The target was an ABM domain-containing protein from Actinomycetes, and the sequence used may be one domain of it.

Target sequence: MILIVVKFNVLPQFQDSWPSITRAFTADTRNEEGNLWFEWSRSIDRDDEYVLVEAFRDTHAGETHVASDHFRQGLESIRPTLAETPLIIHTEVASSQWSHMAELAVNHEPTH

The site spanned a helical stretch of the target and the neighbouring strands, mixing hydrophobic side chains with charged ones. The starting design was a helical minibinder of 78 residues.

Starting sequence: VSPETERMIRRLKRRMRRPERRMARLEARMARVPAGSPEGLRLARRFERAQRRHVRLSNRAFHYILLRAAEEIEAERQ

Computed backbone of the complex, before any changes:
Amino acid sequence: MILIVVKFNVLPQFQDSWPSITRAFTADTRNEEGNLWFEWSRSIDRDDEYVLVEAFRDTHAGETHVASDHFRQGLESIRPTLAETPLIIHTEVASSQWSHMAELAVNHEPTH
Amino acid sequence: VSPETERMIRRLKRRMRRPERRMARLEARMARVPAGSPEGLRLARRFERAQRRHVRLSNRAFHYILLRAAEEIEAERQ
């Protein structure tokens, strides 16, 4: 599995419209057979920062993604909104499975 | 530079084939034995070694794939 994390720092006028600006890119990426997940989050610590966590099945799936028309179109939609060049880390991870964090196990009893 | 990047991608993808085949064969063998058995544990260690080689090659390959994409996008903008 190829795991990718990207940090986007967005100009003030685009920060609240980020979901709309990235909607087509997100939908098209999630429709790729080799996309396992593609998840946006806004930083608690920086109002201007969106974090993208994405995963692709393998190197071929990642290559298909970056060669796609919706990747280029997404980057062109994002480019004028950026305050600075995004930061990226990527790595292959051996497992694609989420597991429960046992240290924070939740056992909700029936309530009222 | 692009011809060199493309050659590196092809080389790395070719080198990934051996650990991929090895992992597939080991996985098939592990499915036929109990996971906690001595044979199952030996197979799992061999699988992990092949997987570590695959991870190293895949990380390098994806780096060059991203580099190629950046070079292509820059050329399109000029």

All structures and binding effects described here were predicted by computation, not measured.

The binder's second helix made most of the contacts. Its Phe62 lay among the target's Ile2, Ile4, Gly62 and His90, with earlier residues running along the strand around the target's Glu92 and later ones following the helical stretch. The first helix contributed Lys13 and Met16. Each design was made from the baseline, meaning the best design up to that point.

## Design 1: position 73

The first edit put glutamate in place of Ile73, a second-helix residue that grazed the target's Phe71, Arg72, Leu75 and Arg79. Computed binding went down, and isoleucine stayed. Glu73 formed a salt bridge with the target's Arg79, but the binder's Glu72 lost its bridge to Arg72. One ion pair had been traded for another, probably at the cost of placing a charge beside hydrophobic side chains.

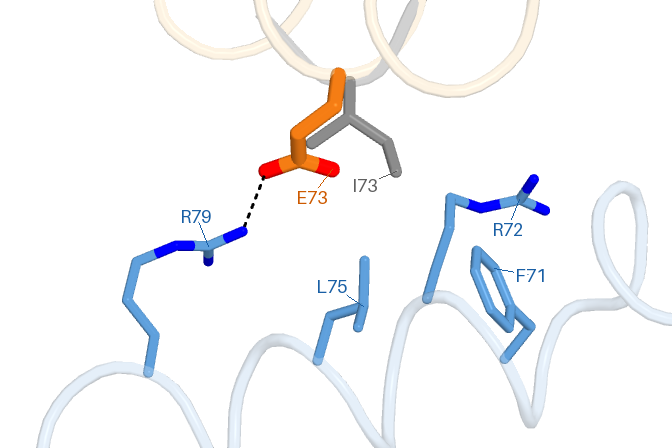
Glutamate (orange) in place of Ile73 (gray), with the target's Phe71, Arg72, Leu75 and Arg79 in blue. Here and below, any dashes link polar atoms that lie close in one sampled model; the text goes by what most predictions agree on, which may be fewer bonds.

## Design 2: positions 6 and 55

This design had leucine in place of Glu6 and isoleucine in place of Val55. Glu6, in the first helix, had no lasting contact with the target, while Val55 rested against the target's Glu92. Computed binding was essentially unchanged, and neither edit was kept. Leu6 remained out of contact, Ile55 additionally reached the target's Ala94, and the binder's Arg68 settled against Glu63. These small additions apparently counted for little.

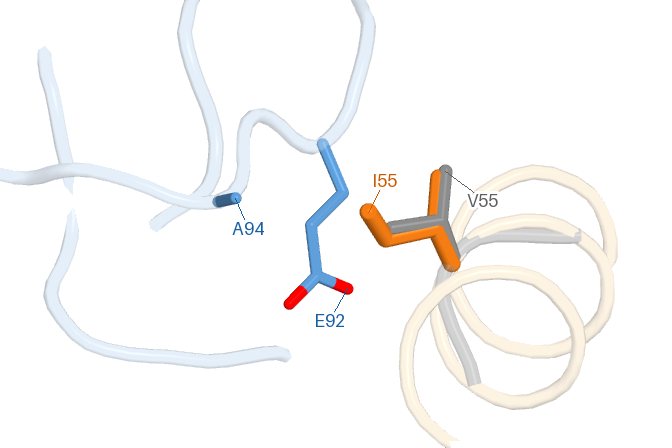
Isoleucine in place of Val55, beside the target's Glu92 and Ala94.

## Design 3: position 13

Alanine went in place of Lys13, which formed a salt bridge from the first helix to the target's Glu63. By the model, the design was about as likely to bind as the baseline, which stood. The bridge disappeared; elsewhere, the binder's Asn59 gained a hydrogen bond to Thr91 and its Leu66 left His90. The lysine seemed dispensable, perhaps because the binder's Arg68 also paired with Glu63.

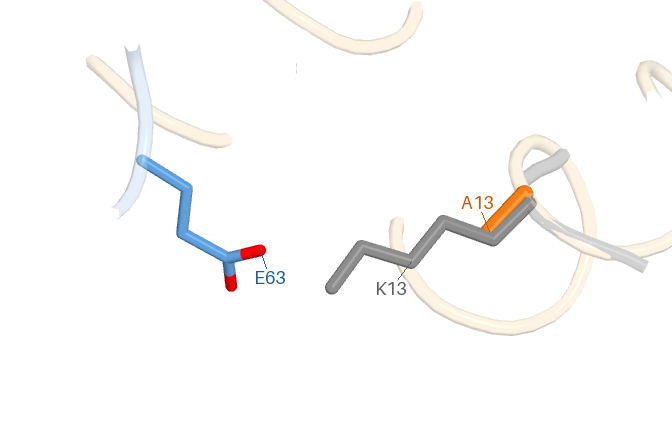
Alanine in place of Lys13, with the target's Glu63.

## Design 4: position 77

Next came tyrosine in place of Arg77, near the end of the second helix. The arginine paired with the target's Glu76 but also lay against the like-charged Arg79. The model judged this design less likely to bind, so arginine remained. Tyr77 touched Arg79 and hydrogen-bonded to it, but the bridge to Glu76 vanished, as did that from the binder's Glu72 to Arg72. Those losses probably outweighed any relief from repulsion.

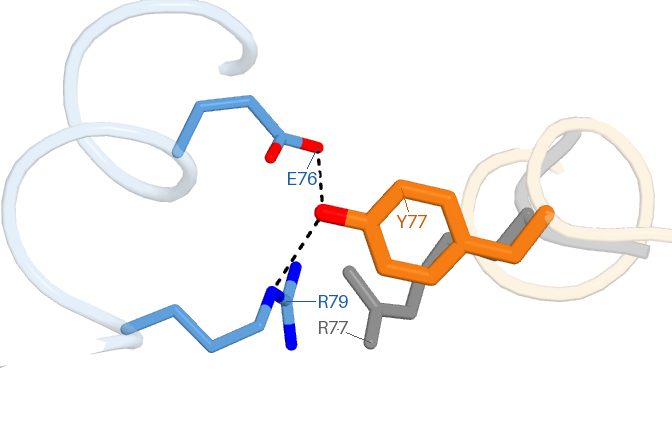
Tyrosine in place of Arg77, near the target's Glu76 and Arg79.

## Design 5: positions 61 and 65

Threonine in place of Ala61 was combined with valine in place of Ile65. A turn apart on the second helix, Ala61 brushed the target's Thr59 and Ile65 leaned on its Glu63. Computed binding fell, and both edits were dropped. Thr61 sat more firmly against Thr59, and Val65 still met Glu63. Those contacts did not explain the decline, and neither edit was tested alone.

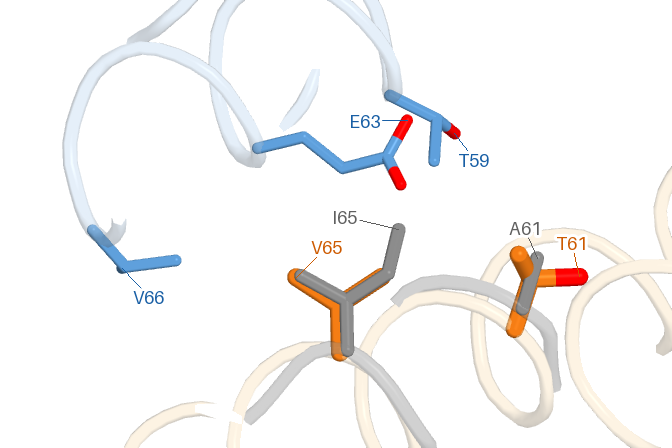
Threonine in place of Ala61 and valine in place of Ile65, with the target's Thr59, Glu63 and Val66.

## Design 6: position 65

A single edit put phenylalanine in place of Ile65, next to the target's Glu63. Computed binding went up, and this design became the baseline. Phe65 covered the target's Thr59 as well as Glu63. The binder's Phe62 and Leu66 now met the target's Val66, and Asn59 hydrogen-bonded to Thr91, although Leu66 left His90 and Ala69 left Val66. The broad ring probably fitted the target's helical surface better than the branched isoleucine had.

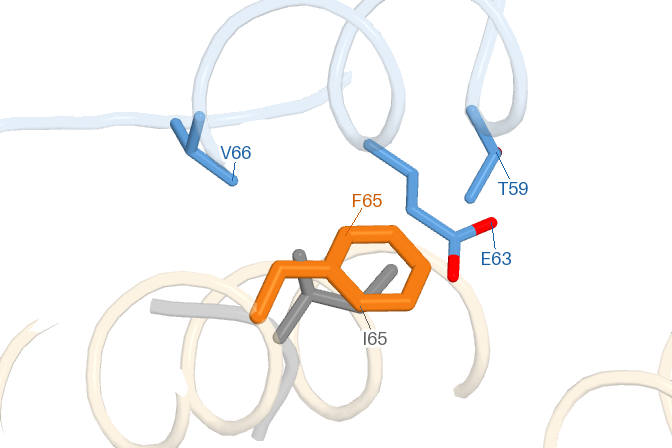
Phenylalanine in place of Ile65, with the target's Thr59, Glu63 and Val66.

## Design 7: positions 65 and 67

This design carried alanine in place of Phe65 and arginine in place of Leu67. Phe65 lay over the target's Thr59 and Glu63, whereas Leu67 had no stable partner on the target. It was far less likely to bind, by the model, and was discarded. Ala65 reached only Glu63, and Arg67 stayed out of contact. The binder's Ala69 regained Val66, but Asn59 lost its hydrogen bond to Thr91. Removal of the ring was the likelier cause, though the paired edits left that unproven.

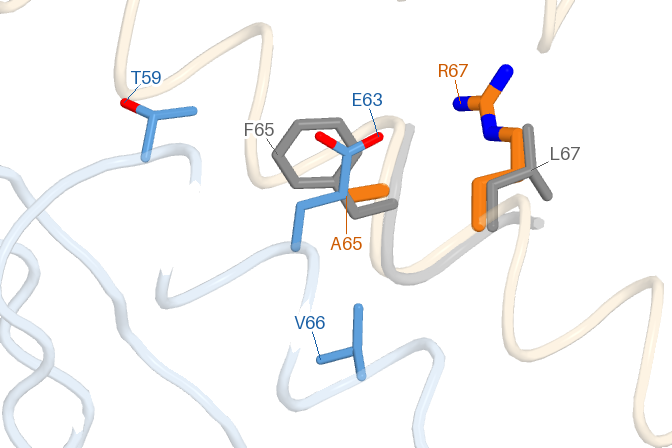
Alanine in place of Phe65 and arginine in place of Leu67, with the target's Thr59, Glu63 and Val66.

## Design 8: position 13

Arginine was tried in place of Lys13, the first helix's partner for the target's Glu63. Computed binding declined, and lysine was retained. Arg13 made the same salt bridge, so the contacts offered no explanation. Since alanine had been tolerated on the earlier baseline, the bulkier charged group may have been the difficulty.

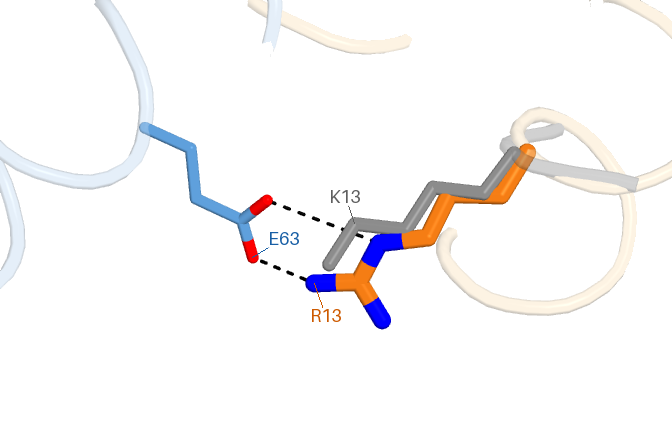
Arginine in place of Lys13, with the target's Glu63.

## Design 9: position 65

Tyrosine in place of Phe65 added a hydroxyl to the ring lying on the target's Thr59 and Glu63. By the model, binding became less likely, and phenylalanine stayed. Tyr65 touched Glu63 and Val66 but no longer Thr59, which also lost its hydrogen bond from the binder's Ser58. Accommodating the hydroxyl may have shifted the ring and loosened the fit around Thr59.

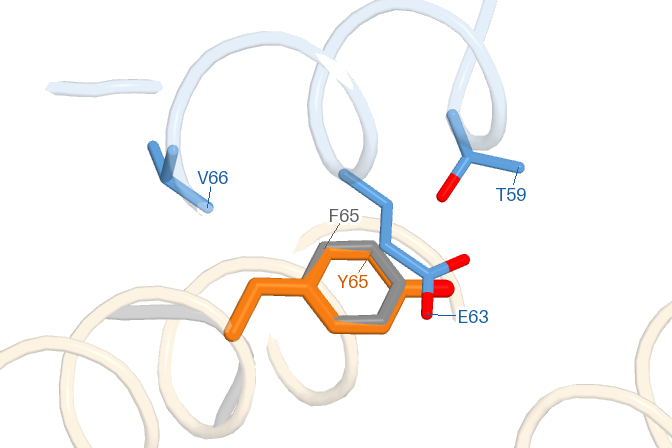
Tyrosine in place of Phe65, with the target's Thr59, Glu63 and Val66.

## Design 10: position 76

The edit was aspartate in place of the binder's Glu76, which in this baseline only skimmed the target's Arg72. Computed binding held about level, and the edit was not carried forward. Asp76 formed a salt bridge with Arg72. Such a pair at the edge of an interface may add little, because water already solvates both charges well.

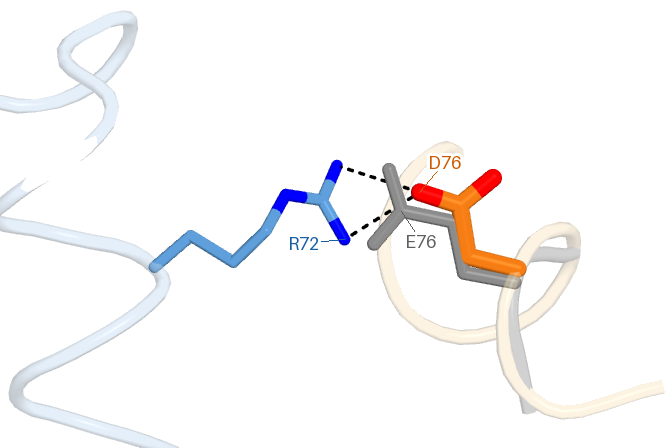
Aspartate in place of the binder's Glu76, with the target's Arg72.

## Design 11: positions 63 and 65

Asparagine went in place of both His63, which lightly touched the target's His90, and Phe65, which covered its Thr59 and Glu63. Computed binding dropped sharply, leaving the baseline unchanged. Asn63 hydrogen-bonded to His90, Asn65 met Glu63 and Val66, and the binder's Ala69 reached Phe71. However, the binder's Phe62 lost contact with Ile2, and its Arg77 no longer lay against Arg79. The edits could not be separated, but the result agreed with design 7 in suggesting that a small residue could not stand in for the ring.

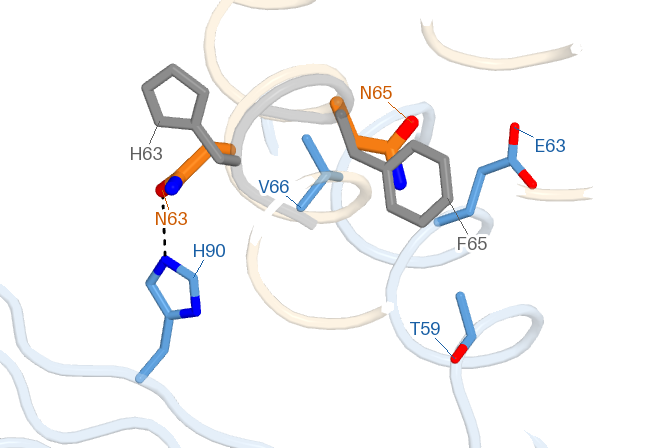
Asparagine in place of both His63 and Phe65, with the target's Thr59, Glu63, Val66 and His90.

## Design 12: positions 51 and 66

Leucine in place of Gln51 accompanied serine in place of Leu66. Gln51 contacted the target's loop residue Ala94, and Leu66 its helical Val66. The model made this design much less likely to bind, and neither edit survived. Leu51 still met Ala94, but Ser66 had no lasting contact. Along the target's strand, the binder's Asn59 moved from Thr91 to His90 and Ser58 eased away from Glu92. Loss of the hydrophobic contact with Val66 was a plausible cause, although the edit at 51 may have contributed.

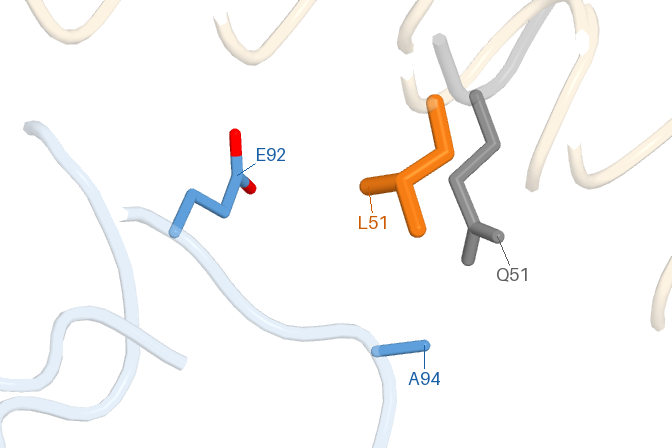
Leucine in place of Gln51, with the target's Glu92 and Ala94.

## Design 13: position 55

This design had tyrosine in place of Val55, which sat against the target's Glu92. It was about as likely to bind as the baseline, by the model, and was not adopted. Tyr55 stretched across the target's Glu92, Val93 and Ala94. Meanwhile the binder's Gln51 lost Ala94, and its His54 and Asn59 lost hydrogen bonds to Glu92 and Thr91, respectively. The gains and losses may have cancelled.

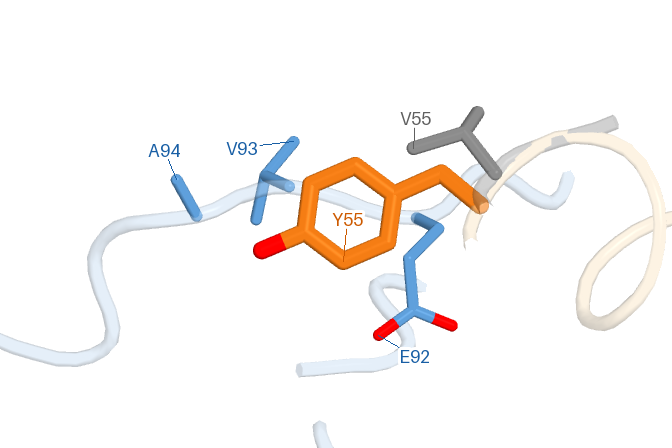
Tyrosine in place of Val55, with the target's Glu92, Val93 and Ala94.

## Design 14: position 66

Tryptophan was put in place of Leu66, a neighbour of the target's Val66. Computed binding went down, so leucine remained. Trp66 kept Val66 and reached the target's Ile88 and His90, and the binder's Phe62 gained Thr59. Yet, as in design 12, the binder's Asn59 withdrew from Thr91 and Ser58 fitted less closely against Glu92. The large indole may have disturbed how the helix sat along the strand, despite touching more of the target itself.

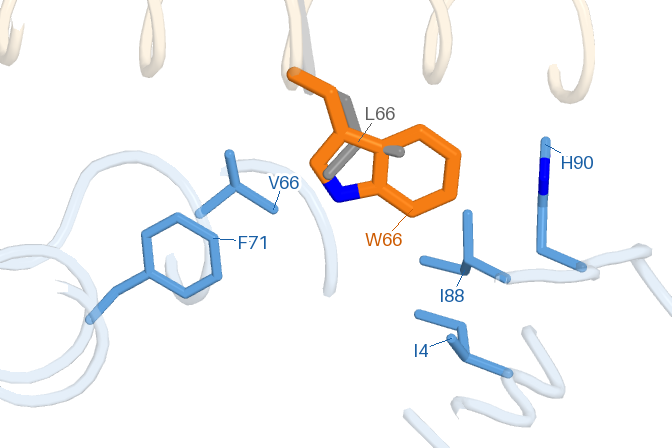
Tryptophan in place of Leu66, with the target's Ile4, Val66, Phe71, Ile88 and His90.

## Design 15: position 16

In the first helix, phenylalanine went in place of Met16, which rested on the target's Thr59. The result was less likely to bind, by the model, and was set aside. Phe16 touched the same threonine, leaving the cause unclear. Flexible methionine may have suited the space better than a rigid ring.

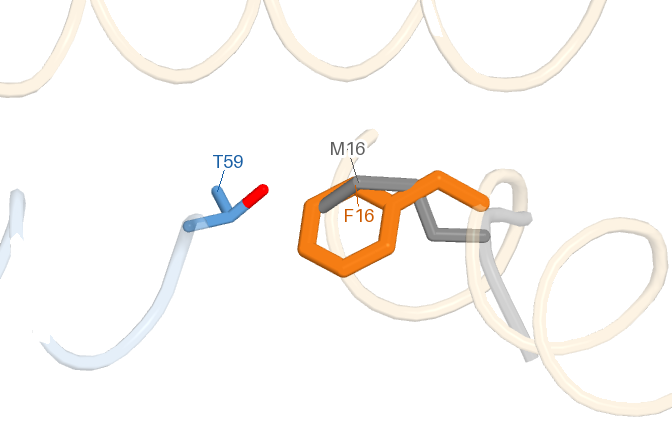
Phenylalanine in place of Met16, with the target's Thr59.

## Design 16: positions 55 and 73

Phenylalanine in place of Val55 was paired with methionine in place of Ile73. In the baseline, these residues met the target's Glu92 and Arg72, respectively. Computed binding rose, and both edits entered the baseline. Phe55 spanned the target's Glu92, Val93 and Ala94, while Met73 lay along its Arg72, Leu75 and Glu76. The binder's His54 and Asn59 lost hydrogen bonds to Glu92 and Thr91, and Ser58 sat less snugly on Glu92. Wider nonpolar coverage probably outweighed those losses. Tyrosine at 55 had made similar contacts without benefit, hinting at a role for methionine, but neither edit was isolated.

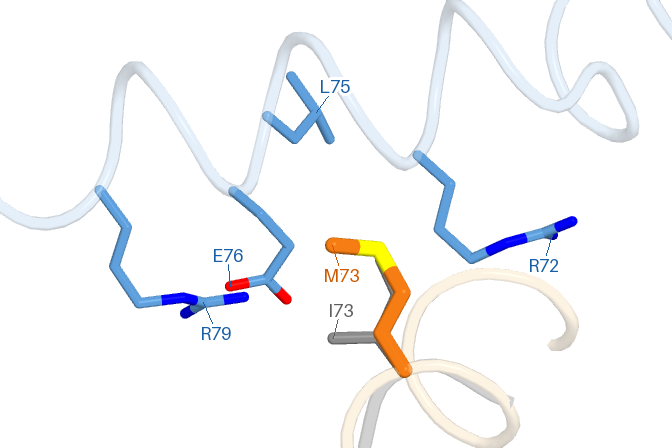
Methionine in place of Ile73, with the target's Arg72, Leu75, Glu76 and Arg79.

## Design 17: position 72

Glutamine in place of Glu72 removed the charge from a binder residue that by now only grazed the target's Arg72. Computed binding scarcely moved, and glutamate was kept. Gln72 made no persistent contact, suggesting that this position had been contributing little.

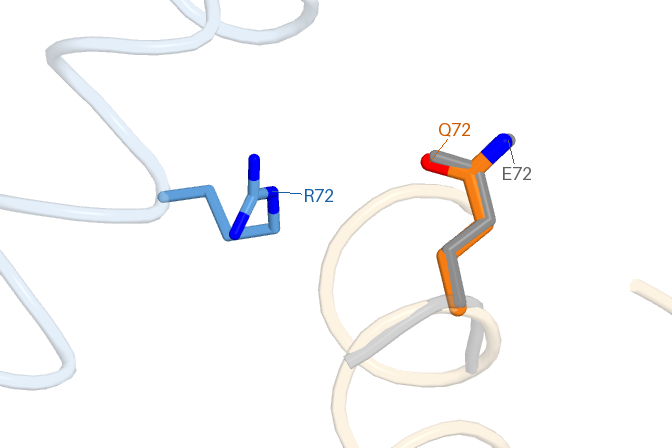
Glutamine in place of the binder's Glu72, with the target's Arg72.

## What the predictions favored

Design 16 was the best overall, with phenylalanine in place of both Val55 and Ile65 and methionine in place of Ile73. By the model, it was far more likely to bind than the starting design, and its interface was predicted with confidence.

Final sequence: VSPETERMIRRLKRRMRRPERRMARLEARMARVPAGSPEGLRLARRFERAQRRHFRLSNRAFHYFLLRAAEEMEAERQ

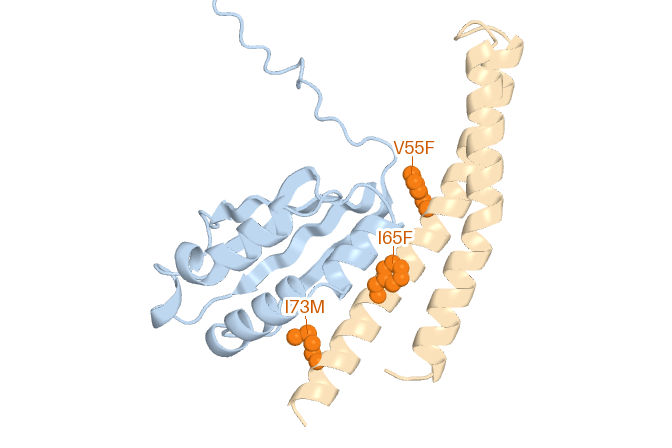
The whole final complex, with the target pale blue, the binder pale orange and the side chains changed from the start as orange spheres.

The predictions favored a helix with a hydrophobic centre: Phe62, never itself varied, between the target's strands and helix; Phe65 over the target's Thr59, Glu63 and Val66; and a medium-sized leucine at 66. Phenylalanine at 55 and methionine at 73, favored as a pair, extended this face toward the target's Ala94 and Leu75. Polar contacts bordered it. The binder's Ser58 and Asn59 hydrogen-bonded to the target's Glu92, while its Arg68 and Arg77 paired with the target's Glu63 and Glu76.

The predictions disfavored designs with a small residue or tyrosine at binder position 65, serine or tryptophan at 66, glutamate at 73, tyrosine at 77, or bulkier residues at 13 and 16, although some of these were seen only alongside another edit. New salt bridges at the rim brought no computed gain. What this target appeared to want was well-fitted nonpolar coverage, most clearly from a plain aromatic ring at position 65.